# Fitting an antibody to a Bacillus group-specific protein

A proline, its side chain looped back onto its own backbone, sits among charged and polar neighbours on a helical patch of a group-specific protein from Bacillus. That protein is our target, and the binder is an antibody Fv.

Target sequence: MSKFNSDVQGVLQRILKEKQPELLWIVNCRDFSILEIETIHELRDILADELIEKGFDEQDNINDFGRDLEKLIDVFGDLLP

Starting design: VH: QVQLQESGPGLVKPSETLSLTCTVSGFPFEQMTVHWVRQAPGKGLEWLGVIAVGEDATYNTPFTSRLTISVDTSKNQFSLKLSSVTAADTAVYYCARLGSIDGGHWGQGTLVTVSS VL: EIVLTQSPDFQSVTPKEKVTITCRASQSIRDRLHWYQQKPDQSPKLLIKHASTLESGIPSRFSGSGSGTDFTLTINSLEAEDAATYYCQQSYKLPWTFGQGTKLEIK

Predicted starting complex, target first:
């Protein structure tokens, strides 16, 4: 089951290709119940770093990229106990 | 248990193409990502590139014109080709899984000597 | 490209002593710094991930610290088996890079 629309999926793919290519298979994964908790934390750490670095405009307002990152962080956060 | 094994000829002539394969097991092949790293005798580790199954490879900058990293899904193999080799390409070549999640799975390495 | 510079290149050390190896990154890499040990004729072995997290099965005498640009690997009581070359590696940005290595020998 896809958890992402195509725009958010593309964002995740670009980030993982740069920051952790060993997790790229997750972009097309349909069953997130197989993800280990350590993997989920790594994904959320990577995404949080990107949010801090690129997710805000000059006025500290969240931009479109930042909104996509928050969606991704929430999707993976909902998998945590 | 994830296992990686490099194979290929140990000797390559200058100007020819170095060709290696990496056979992987113990993990779903469709989810595999393999890094290639080399080490010249007595020297440090040099990252060459990475490929995930289903994705294009990313190469270290000095190698973009000579290096091809690929996947053969029919054989469950990863491949490395380095064209126009010189003595400077003599090294032990590793395929590995790197990174914080599943780092520390390296092949045993294979020595490739470039010599006339 | 992110350059990692290790110090020292070489160190001869007495058993039981504390050893410190440093790795400096040419730009901030946050905590995306990992340490490897390589013994002669062996593949590298991951010791520490994310600057300070000890990999499973690694003796507790190994520890790591640092963030941003300055990182340290520490061996608190050197054992003879710790004679090896140590590498830092960054995973912050492709291309991933290794430090030049630090060779430890036992006196």
């Amino acid at each position: 089951m896809s958890k992402f629309n195509s725009d958010v999926q593309g964002v995740l793919q670009r980030i993982l290709k740069e920051k952790q290519p060993e997790l790229l298979w997750i972009v097309n994964c349909r069953d997130f119940s197989i993800l280990e908790i350590e993997t989920i934390h790594e994904l959320r750490d990577i995404l949080a770093d990107e949010l801090i670095e690129k997710g805000f405009d000059e006025q500290d307002n969240i931009n479109d990229f930042g909104r996509d990152l928050e969606k991704l962080i929430d999707v993976f956060g909902d998998l945590l106990p | 248990q994830v296992q990686l094994q490099e194979s290929g000829p140990g000797l390559v002539k200058p100007s020819e193409t170095l060709s290696l394969t990496c056979t992987v097991s113990g993990f779903p092949f469709e989810q595999m990502t393999v890094h290639w790293v080399r080490q010249a005798p007595g020297k440090g580790l040099e990252w060459l590139g990475v490929i995930a199954v289903g994705e294009d490879a990313t190469y270290n900058t000095p190698f973009t014109s000579r290096l091809t990293i690929s996947v053969d899904t029919s054989k469950n193999q990863f491949s490395l080709k380095l064209s126009s080799v010189t003595a400077a390409d003599t090294a032990v070549y590793y395929c590995a899984r790197l990174g914080s999640i599943d780092g520390g799975h390296w092949g045993q390495g294979t020595l490739v000597t470039v010599s006339s | 490209e992110i350059v990692l510079t290790q110090s020292p290149d070489f160190q001869s050390v007495t058993p039981k002593e504390k050893v410190t190896i440093t790795c400096r990154a040419s730009q901030s890499i946050r905590d995306r710094l990992h340490w490897y040990q390589q013994k002669p004729d062996q593949s590298p072995k991951l010791l520490i991930k994310h600057a300070s997290t000890l990999e499973s099965g690694i003796p507790s005498r190994f520890s790591g610290s640092g963030s941003g640009t300055d990182f340290t690997l520490t061996i608190n009581s050197l054992e003879a088996e710790d004679a090896a070359t140590y590498y830092c590696q960054q995973s912050y940005k492709l291309p991933w890079t290794f430090g030049q290595g630090t060779k430890l020998e036992i006196k």

Every structure and effect on binding here is a computed estimate, and none has been measured. Binder residues carry VH or VL and are numbered sequentially along each chain; residues without a chain label are the target's. Each mutant is built on, and compared with, the working design, meaning the best so far.

## The VH loops and their VL neighbours

Should VH alanine 52 to valine, VH leucine 98 to lysine and VL tyrosine 92 to glutamate be avoided as a set? VH Ala52 rests against Leu24, the VH Leu98 backbone hydrogen-bonds to Glu22, and VL Tyr92 bonds to Lys19 and Glu53.

Prediction: Yes, binding drops sharply. No reliable pose emerges, so contacts cannot say which mutation is responsible.

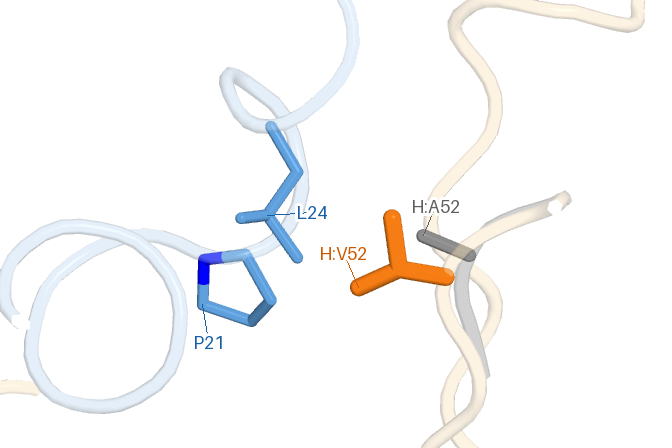
VH alanine 52 to valine, overlaid on the earlier pose near Pro21 and Leu24, with the old side chain gray, the new one orange and target residues blue. Only one of the repeated predictions is pictured each time, with dashes for its possible hydrogen bonds; the description keeps to bonds found in a majority of the models.

What's the likely effect of VH serine 100 to aspartate? This CDR-H3 serine hydrogen-bonds to Glu42.

Prediction: Likely a loss in binding. The aspartate bonds to Gln20 but brings a negative charge close to Glu42, and repulsion probably outweighs the new bond.

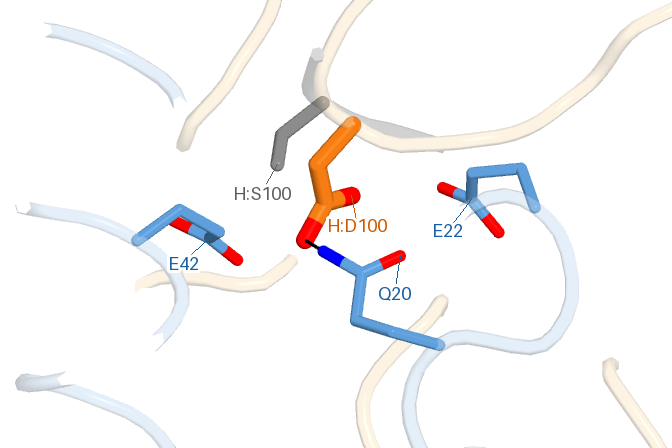
VH serine 100 to aspartate, with Gln20, Glu22 and Glu42.

Is combining VH glutamate 55 to aspartate, VH arginine 97 to threonine and VL arginine 32 to serine a gain, a loss or neutral? VH Glu55 contacts Gln13 and Leu24, VH Arg97 touches Glu22, and VL Arg32 forms salt bridges with Glu42 and Asp49.

Prediction: A large loss. The binder's placement becomes uncertain. Removing arginines that face acidic residues is a plausible cause, though no mutation is isolated.

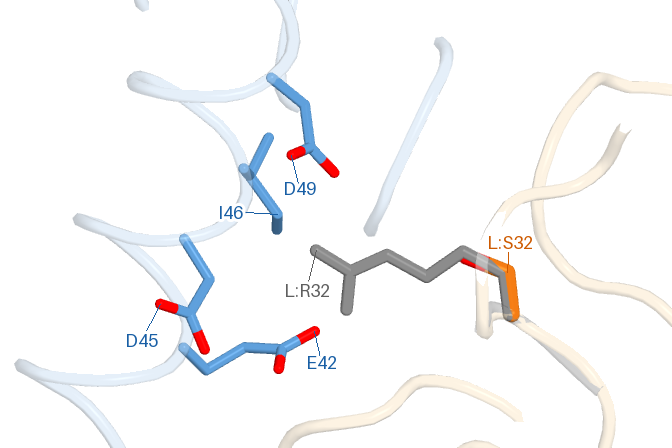
VL arginine 32 to serine, overlaid on the earlier pose near Glu42, Asp45 and Asp49.

Does VH valine 50 to isoleucine leave predicted affinity intact? The valine, in CDR-H2, sits against Pro21.

Prediction: No, affinity drops. Isoleucine still meets Pro21, while VH Ile101 picks up Thr39 and VH Arg97 loses its packing against Glu22. The extra carbon may nudge an already snug fit.

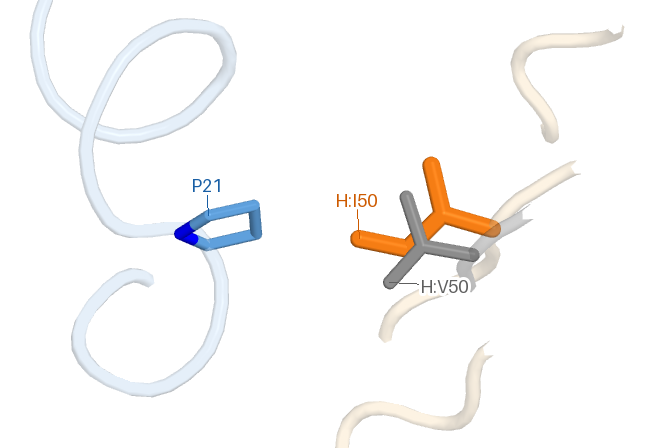
VH valine 50 to isoleucine, beside Pro21.

Should VH threonine 33 to tyrosine be avoided? This CDR-H1 threonine hydrogen-bonds to the Pro21 backbone and nestles against Pro21 and Glu22.

Prediction: Yes, binding falls steeply. The complex has no dependable arrangement, perhaps because a long aromatic side chain cannot fit where threonine's short one reaches the backbone.

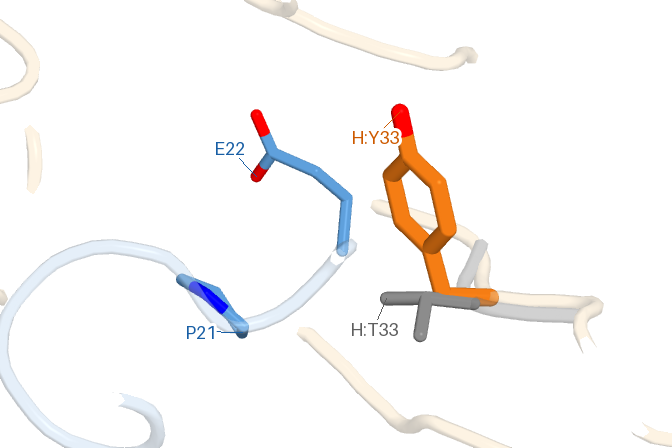
VH threonine 33 to tyrosine, with Pro21 and Glu22.

## CDR-L3 and the surrounding loops

What's the likely effect of VL leucine 94 to threonine? The leucine, in CDR-L3, lies against Glu18 and bonds to it through its backbone.

Prediction: Likely a gain in binding, and this becomes the working design. Threonine still touches Glu18, without the backbone bond. A small polar group may suit that charged neighbour, but the contacts do not clearly explain the gain.

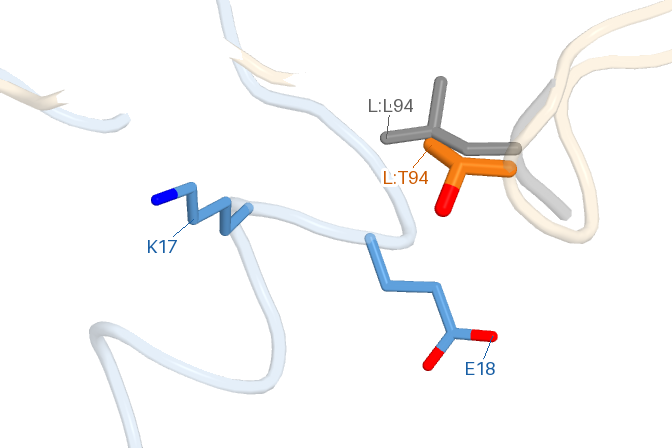
VL leucine 94 to threonine, with Lys17 and Glu18.

Is VL tyrosine 92 to valine plus VL threonine 94 to asparagine a gain, a loss or neutral? The tyrosine hydrogen-bonds to Lys19 and Glu53, and the threonine touches Glu18.

Prediction: A loss. Valine only grazes Glu18 and Lys19, and asparagine hardly reaches Lys17 and Glu18, suggesting that the loop has loosened its hold.

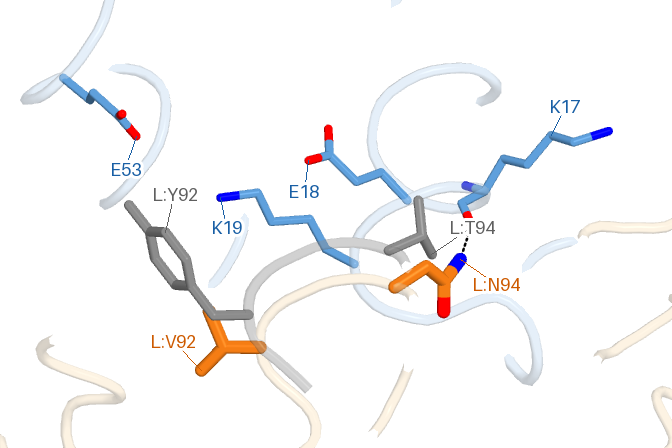
VL tyrosine 92 to valine and VL threonine 94 to asparagine, with Lys17, Glu18, Lys19 and Glu53.

Does predicted affinity survive VH arginine 97 to histidine, VH isoleucine 101 to aspartate and VL lysine 93 to asparagine? VH Arg97 now forms a salt bridge with Glu22, VH Ile101 lies against Leu23, Thr39 and Glu42, and VL Lys93 touches Glu18.

Prediction: No, affinity drops sharply. Histidine scarcely reaches Glu22, and aspartate bonds to Thr39 but sits near the like-charged Glu36. Asparagine bonds to Lys19. The new hydrogen bonds probably cannot repay the lost salt bridge and nonpolar packing.

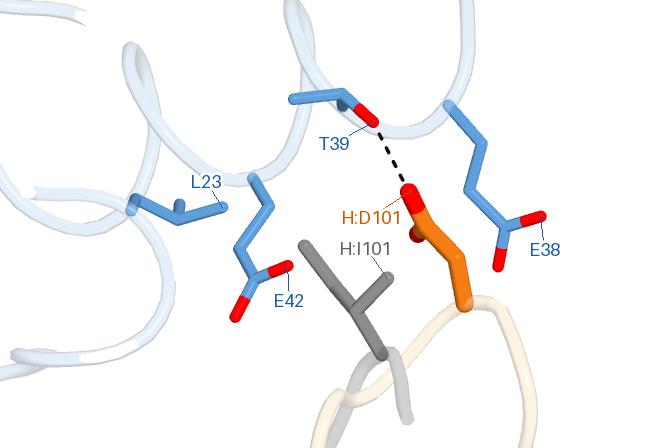
VH isoleucine 101 to aspartate, with Leu23, Glu38, Thr39 and Glu42.

Should VL arginine 30 to isoleucine be avoided? This CDR-L1 arginine lies against Asp49 and pairs with its charge.

Prediction: Not necessarily; it's about neutral, and the working design keeps arginine. Isoleucine still touches Asp49, and VL Tyr92 gains packing against Glu53. Either the salt bridge is worth little or the packing compensates.

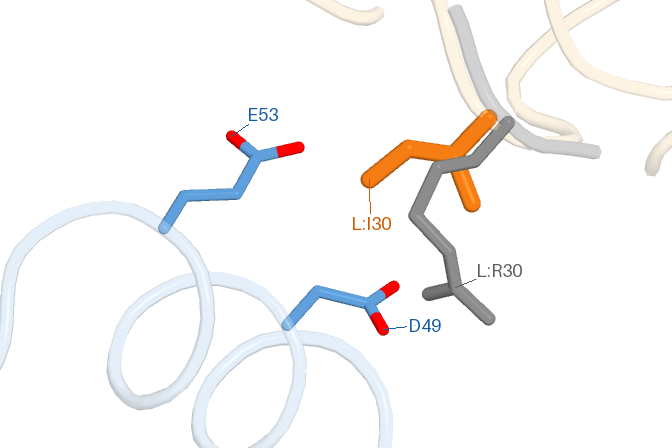
VL arginine 30 to isoleucine, with Asp49 and Glu53.

What's the likely effect of VH methionine 32 to asparagine, VL threonine 94 to leucine and VL tryptophan 96 to tyrosine? The methionine has no consistent target contact, the threonine touches Glu18, and the tryptophan leans on Pro21 while bonding to the Glu18 backbone.

Prediction: Likely a gain in binding, and all three enter the working design. VL Tyr96 hydrogen-bonds to Gln20 and the Lys19 backbone. The restored VL Leu94 touches Glu18 and Pro21 and bonds backbone to backbone with Glu18, while VH Asn32 makes no steady contact.

VH Ser100 also gains bonds to Gln20. That network may outweigh the salt bridges lost from VH Arg97 to Glu22 and from VL Arg32 to Asp49, but no single mutation can take the credit.

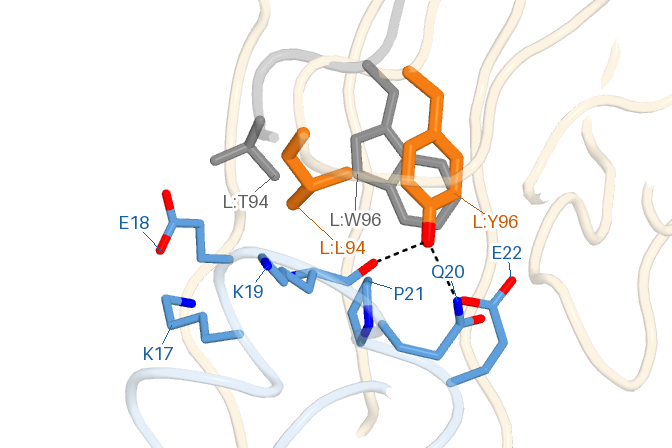
VL tryptophan 96 to tyrosine and VL threonine 94 to leucine, along Lys17 to Glu22.

Is VL serine 91 to phenylalanine plus VL tyrosine 92 to glutamate a gain, a loss or neutral? The serine just brushes Lys19 and Gln20, while the tyrosine hydrogen-bonds to Lys19 and Glu53.

Prediction: A gain, and both are carried forward. VL Glu92 forms a salt bridge with Lys19, despite lying near Asp49, and the VL Phe91 backbone bonds to Gln20. VH Arg97 regains its bridge to Glu22, where VH His35 also settles. Better charge pairing may explain the result, though the two mutations cannot be separated.

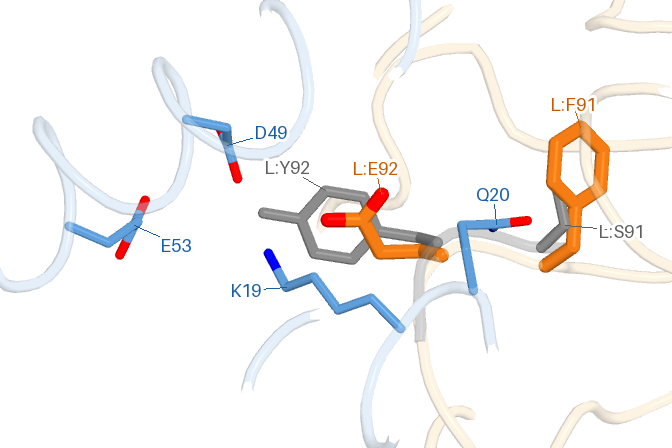
VL serine 91 to phenylalanine and VL tyrosine 92 to glutamate, with Lys19, Gln20, Asp49 and Glu53.

Does VL leucine 94 to tryptophan leave predicted affinity intact? The leucine touches Pro21 and shares a backbone hydrogen bond with Glu18.

Prediction: No, affinity falls steeply. No trustworthy pose is found. The double ring is probably too bulky where the two backbones come so close.

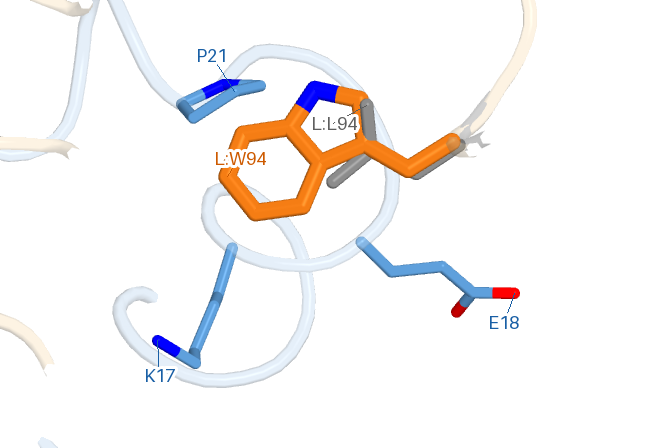
VL leucine 94 to tryptophan, overlaid on the earlier pose near Lys17, Glu18 and Pro21.

Should VL phenylalanine 91 to leucine with VL leucine 94 to isoleucine be avoided? The existing residues bond through their backbones to Gln20 and Glu18 respectively, and VL Leu94 touches Pro21.

Prediction: Yes, binding drops sharply. VL Ile94 preserves the old contacts, but VL Leu91 only skims Lys19 and Gln20, and VH loses packing against Glu22 and Glu42. The phenyl ring may help seat both chains, although isoleucine's branching could also matter.

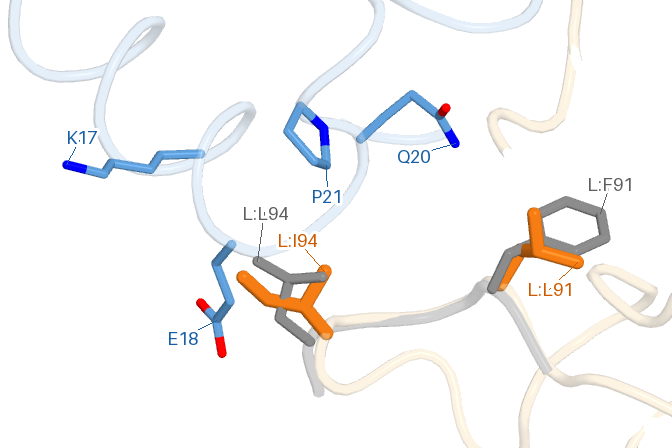
VL phenylalanine 91 to leucine and VL leucine 94 to isoleucine, with Lys17, Glu18, Gln20 and Pro21.

## Both chains around Lys19, Glu22 and Glu42

What's the likely effect of VH arginine 97 to serine with VL lysine 93 to glutamate? The arginine forms a salt bridge with Glu22, and the lysine lies along Lys19.

Prediction: Likely a loss in binding. Serine hardly reaches Glu22, VH His35 loses its packing there, and the new glutamate sits near Glu18. Both mutations plausibly worsen the charge match.

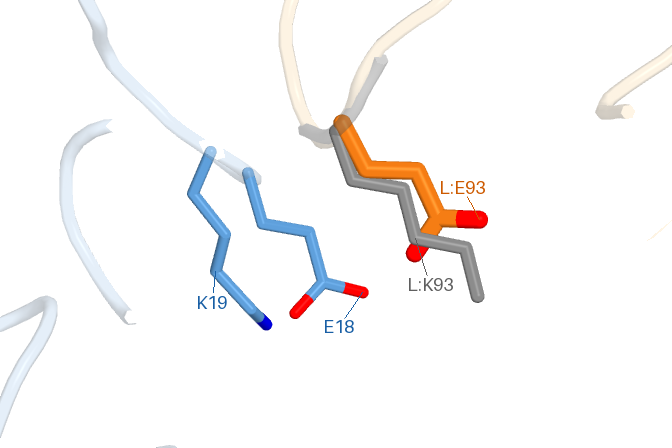
VL lysine 93 to glutamate, with Glu18 and Lys19.

Is combining VH isoleucine 101 to leucine, VL leucine 94 to alanine and VL tyrosine 96 to phenylalanine a gain, a loss or neutral? VH Ile101 touches Leu23, Glu38 and Glu42, VL Leu94 contacts Glu18 and Pro21, and VL Tyr96 bonds to Lys19 and Gln20.

Prediction: A large loss. VH Leu101 keeps those neighbours and adds Thr39, but VL Ala94 misses Pro21, and VL Phe96 meets Lys19 and Pro21 with no hydroxyl for bonding. VH Arg97 and VH Gly99 lose contacts with Glu22. The trimmed VL side chains are plausible causes, though neither is tested alone.

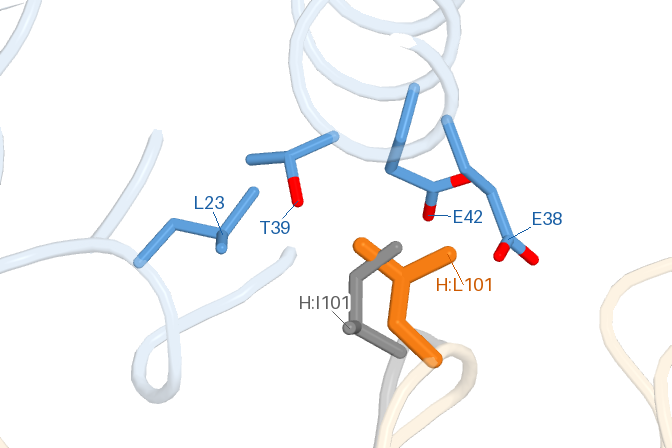
VH isoleucine 101 to leucine, with Leu23, Glu38, Thr39 and Glu42.

Does predicted affinity survive VH threonine 33 to asparagine, VL arginine 32 to histidine and VL phenylalanine 91 to serine? The threonine bonds to the Pro21 backbone, the arginine bridges to Glu42 and Asp45, and the phenylalanine's backbone bonds to Gln20.

Prediction: No, affinity drops a long way. Asparagine touches Pro21 and Glu22 without the hydrogen bond, and histidine trades the salt bridges for a hydrogen bond to Glu42. Serine keeps the Gln20 bond, while VH contacts around Glu22 rearrange. Weaker polar anchoring on both chains is a likely reason.

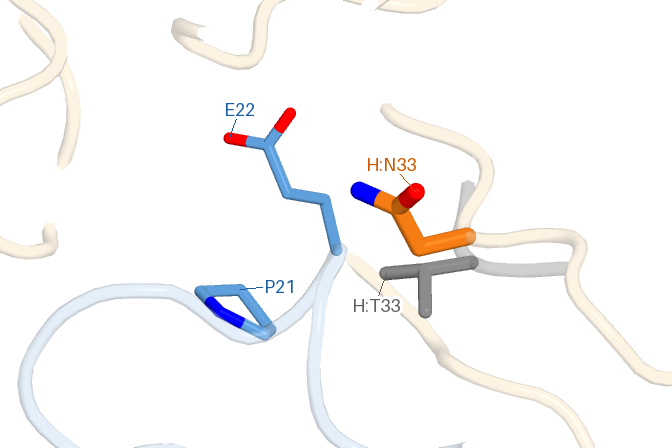
VH threonine 33 to asparagine, with Pro21 and Glu22.

Should VL lysine 93 to tryptophan be avoided? This CDR-L3 lysine rests against the target's Lys19.

Prediction: Not necessarily; binding is about the same, and the working design keeps lysine. Tryptophan also rests on Lys19, which now lies near the like-charged VL Arg30. The position seems to have room for bulk without rewarding it.

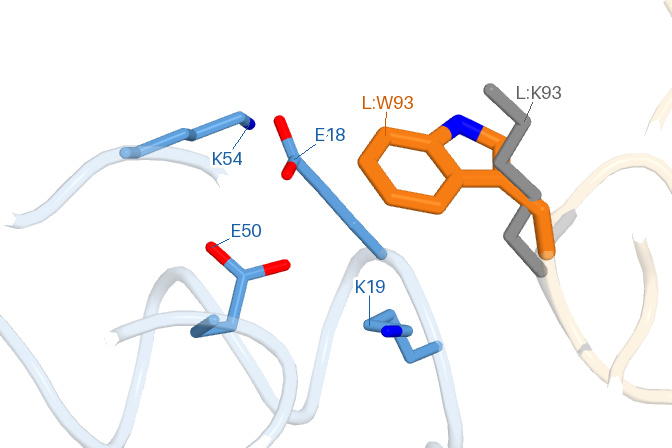
VL lysine 93 to tryptophan, with Glu18, Lys19, Glu50 and Lys54.

What's the likely effect of VH glutamine 31 to isoleucine with VH serine 100 to lysine? The glutamine, in CDR-H1, lies against Trp25, and the serine hydrogen-bonds to Gln20 and Glu42.

Prediction: Likely a large loss in binding. Isoleucine still meets Trp25, and lysine gains a salt bridge with Glu42 but gives up the side-chain bond to Gln20. VH Arg97 loses its bridge to Glu22, and VH Ile101 leaves Glu38. Lysine's length may disturb CDR-H3, though the isoleucine could contribute.

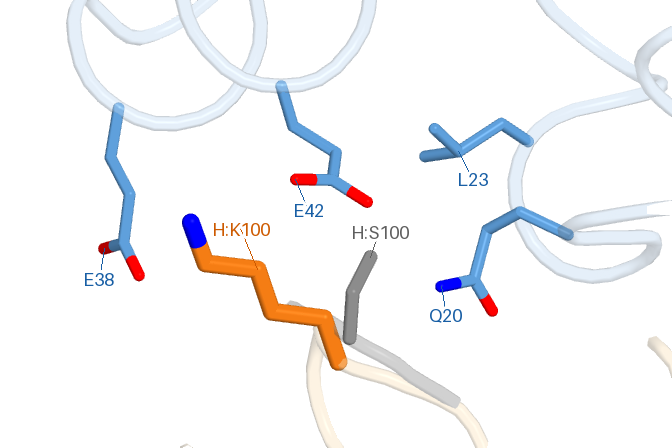
VH serine 100 to lysine, with Gln20, Leu23, Glu38 and Glu42.

## The whole interface

The best design overall carries VH methionine 32 to asparagine, VL serine 91 to phenylalanine, VL tyrosine 92 to glutamate and VL tryptophan 96 to tyrosine. It is predicted to bind far better than the start, with a confidently modelled interface.

Final design: VH: QVQLQESGPGLVKPSETLSLTCTVSGFPFEQNTVHWVRQAPGKGLEWLGVIAVGEDATYNTPFTSRLTISVDTSKNQFSLKLSSVTAADTAVYYCARLGSIDGGHWGQGTLVTVSS VL: EIVLTQSPDFQSVTPKEKVTITCRASQSIRDRLHWYQQKPDQSPKLLIKHASTLESGIPSRFSGSGSGTDFTLTINSLEAEDAATYYCQQFEKLPYTFGQGTKLEIK

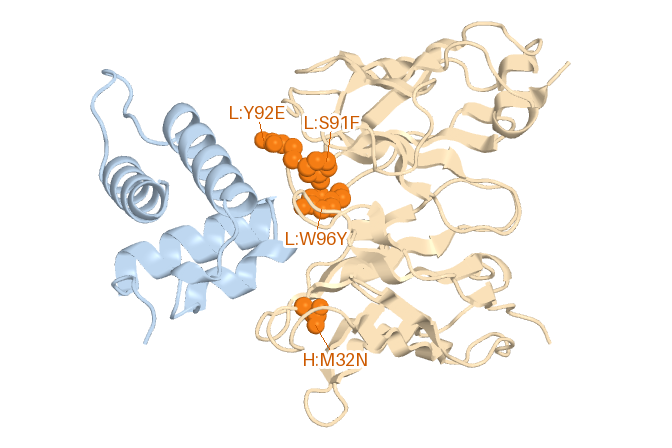
The final complex, with the target pale blue, the binder pale orange and side chains that differ from the start as orange spheres.

The predictions favor a close fit around the target's Glu18 to Glu22. Pro21 is best served by modest side chains: threonine at VH 33, valine at VH 50 and leucine at VL 94, although threonine does better there in the starting background. Gln20 is held by hydroxyls on VL Tyr96 and VH Ser100, and by the backbone of VL Phe91.

Around that core, they favor charges matched to their partners: VH Arg97 facing Glu22, VL Arg32 facing Glu42 and Asp45, and VL Glu92 facing Lys19. VH Ile101 supplies nonpolar packing near Leu23, while VL 30 and VL 93 each tolerate a hydrophobic replacement.

They argue against extra bulk at VH 33, VH 50 and VL 94, and against an acid at VH 100. Less directly, since the evidence comes from combined mutations, they discourage lysine at VH 100, acids at VH 101 or VL 93, and removing VH Arg97, VL Arg32, the VL Phe91 ring or the VL Tyr96 hydroxyl.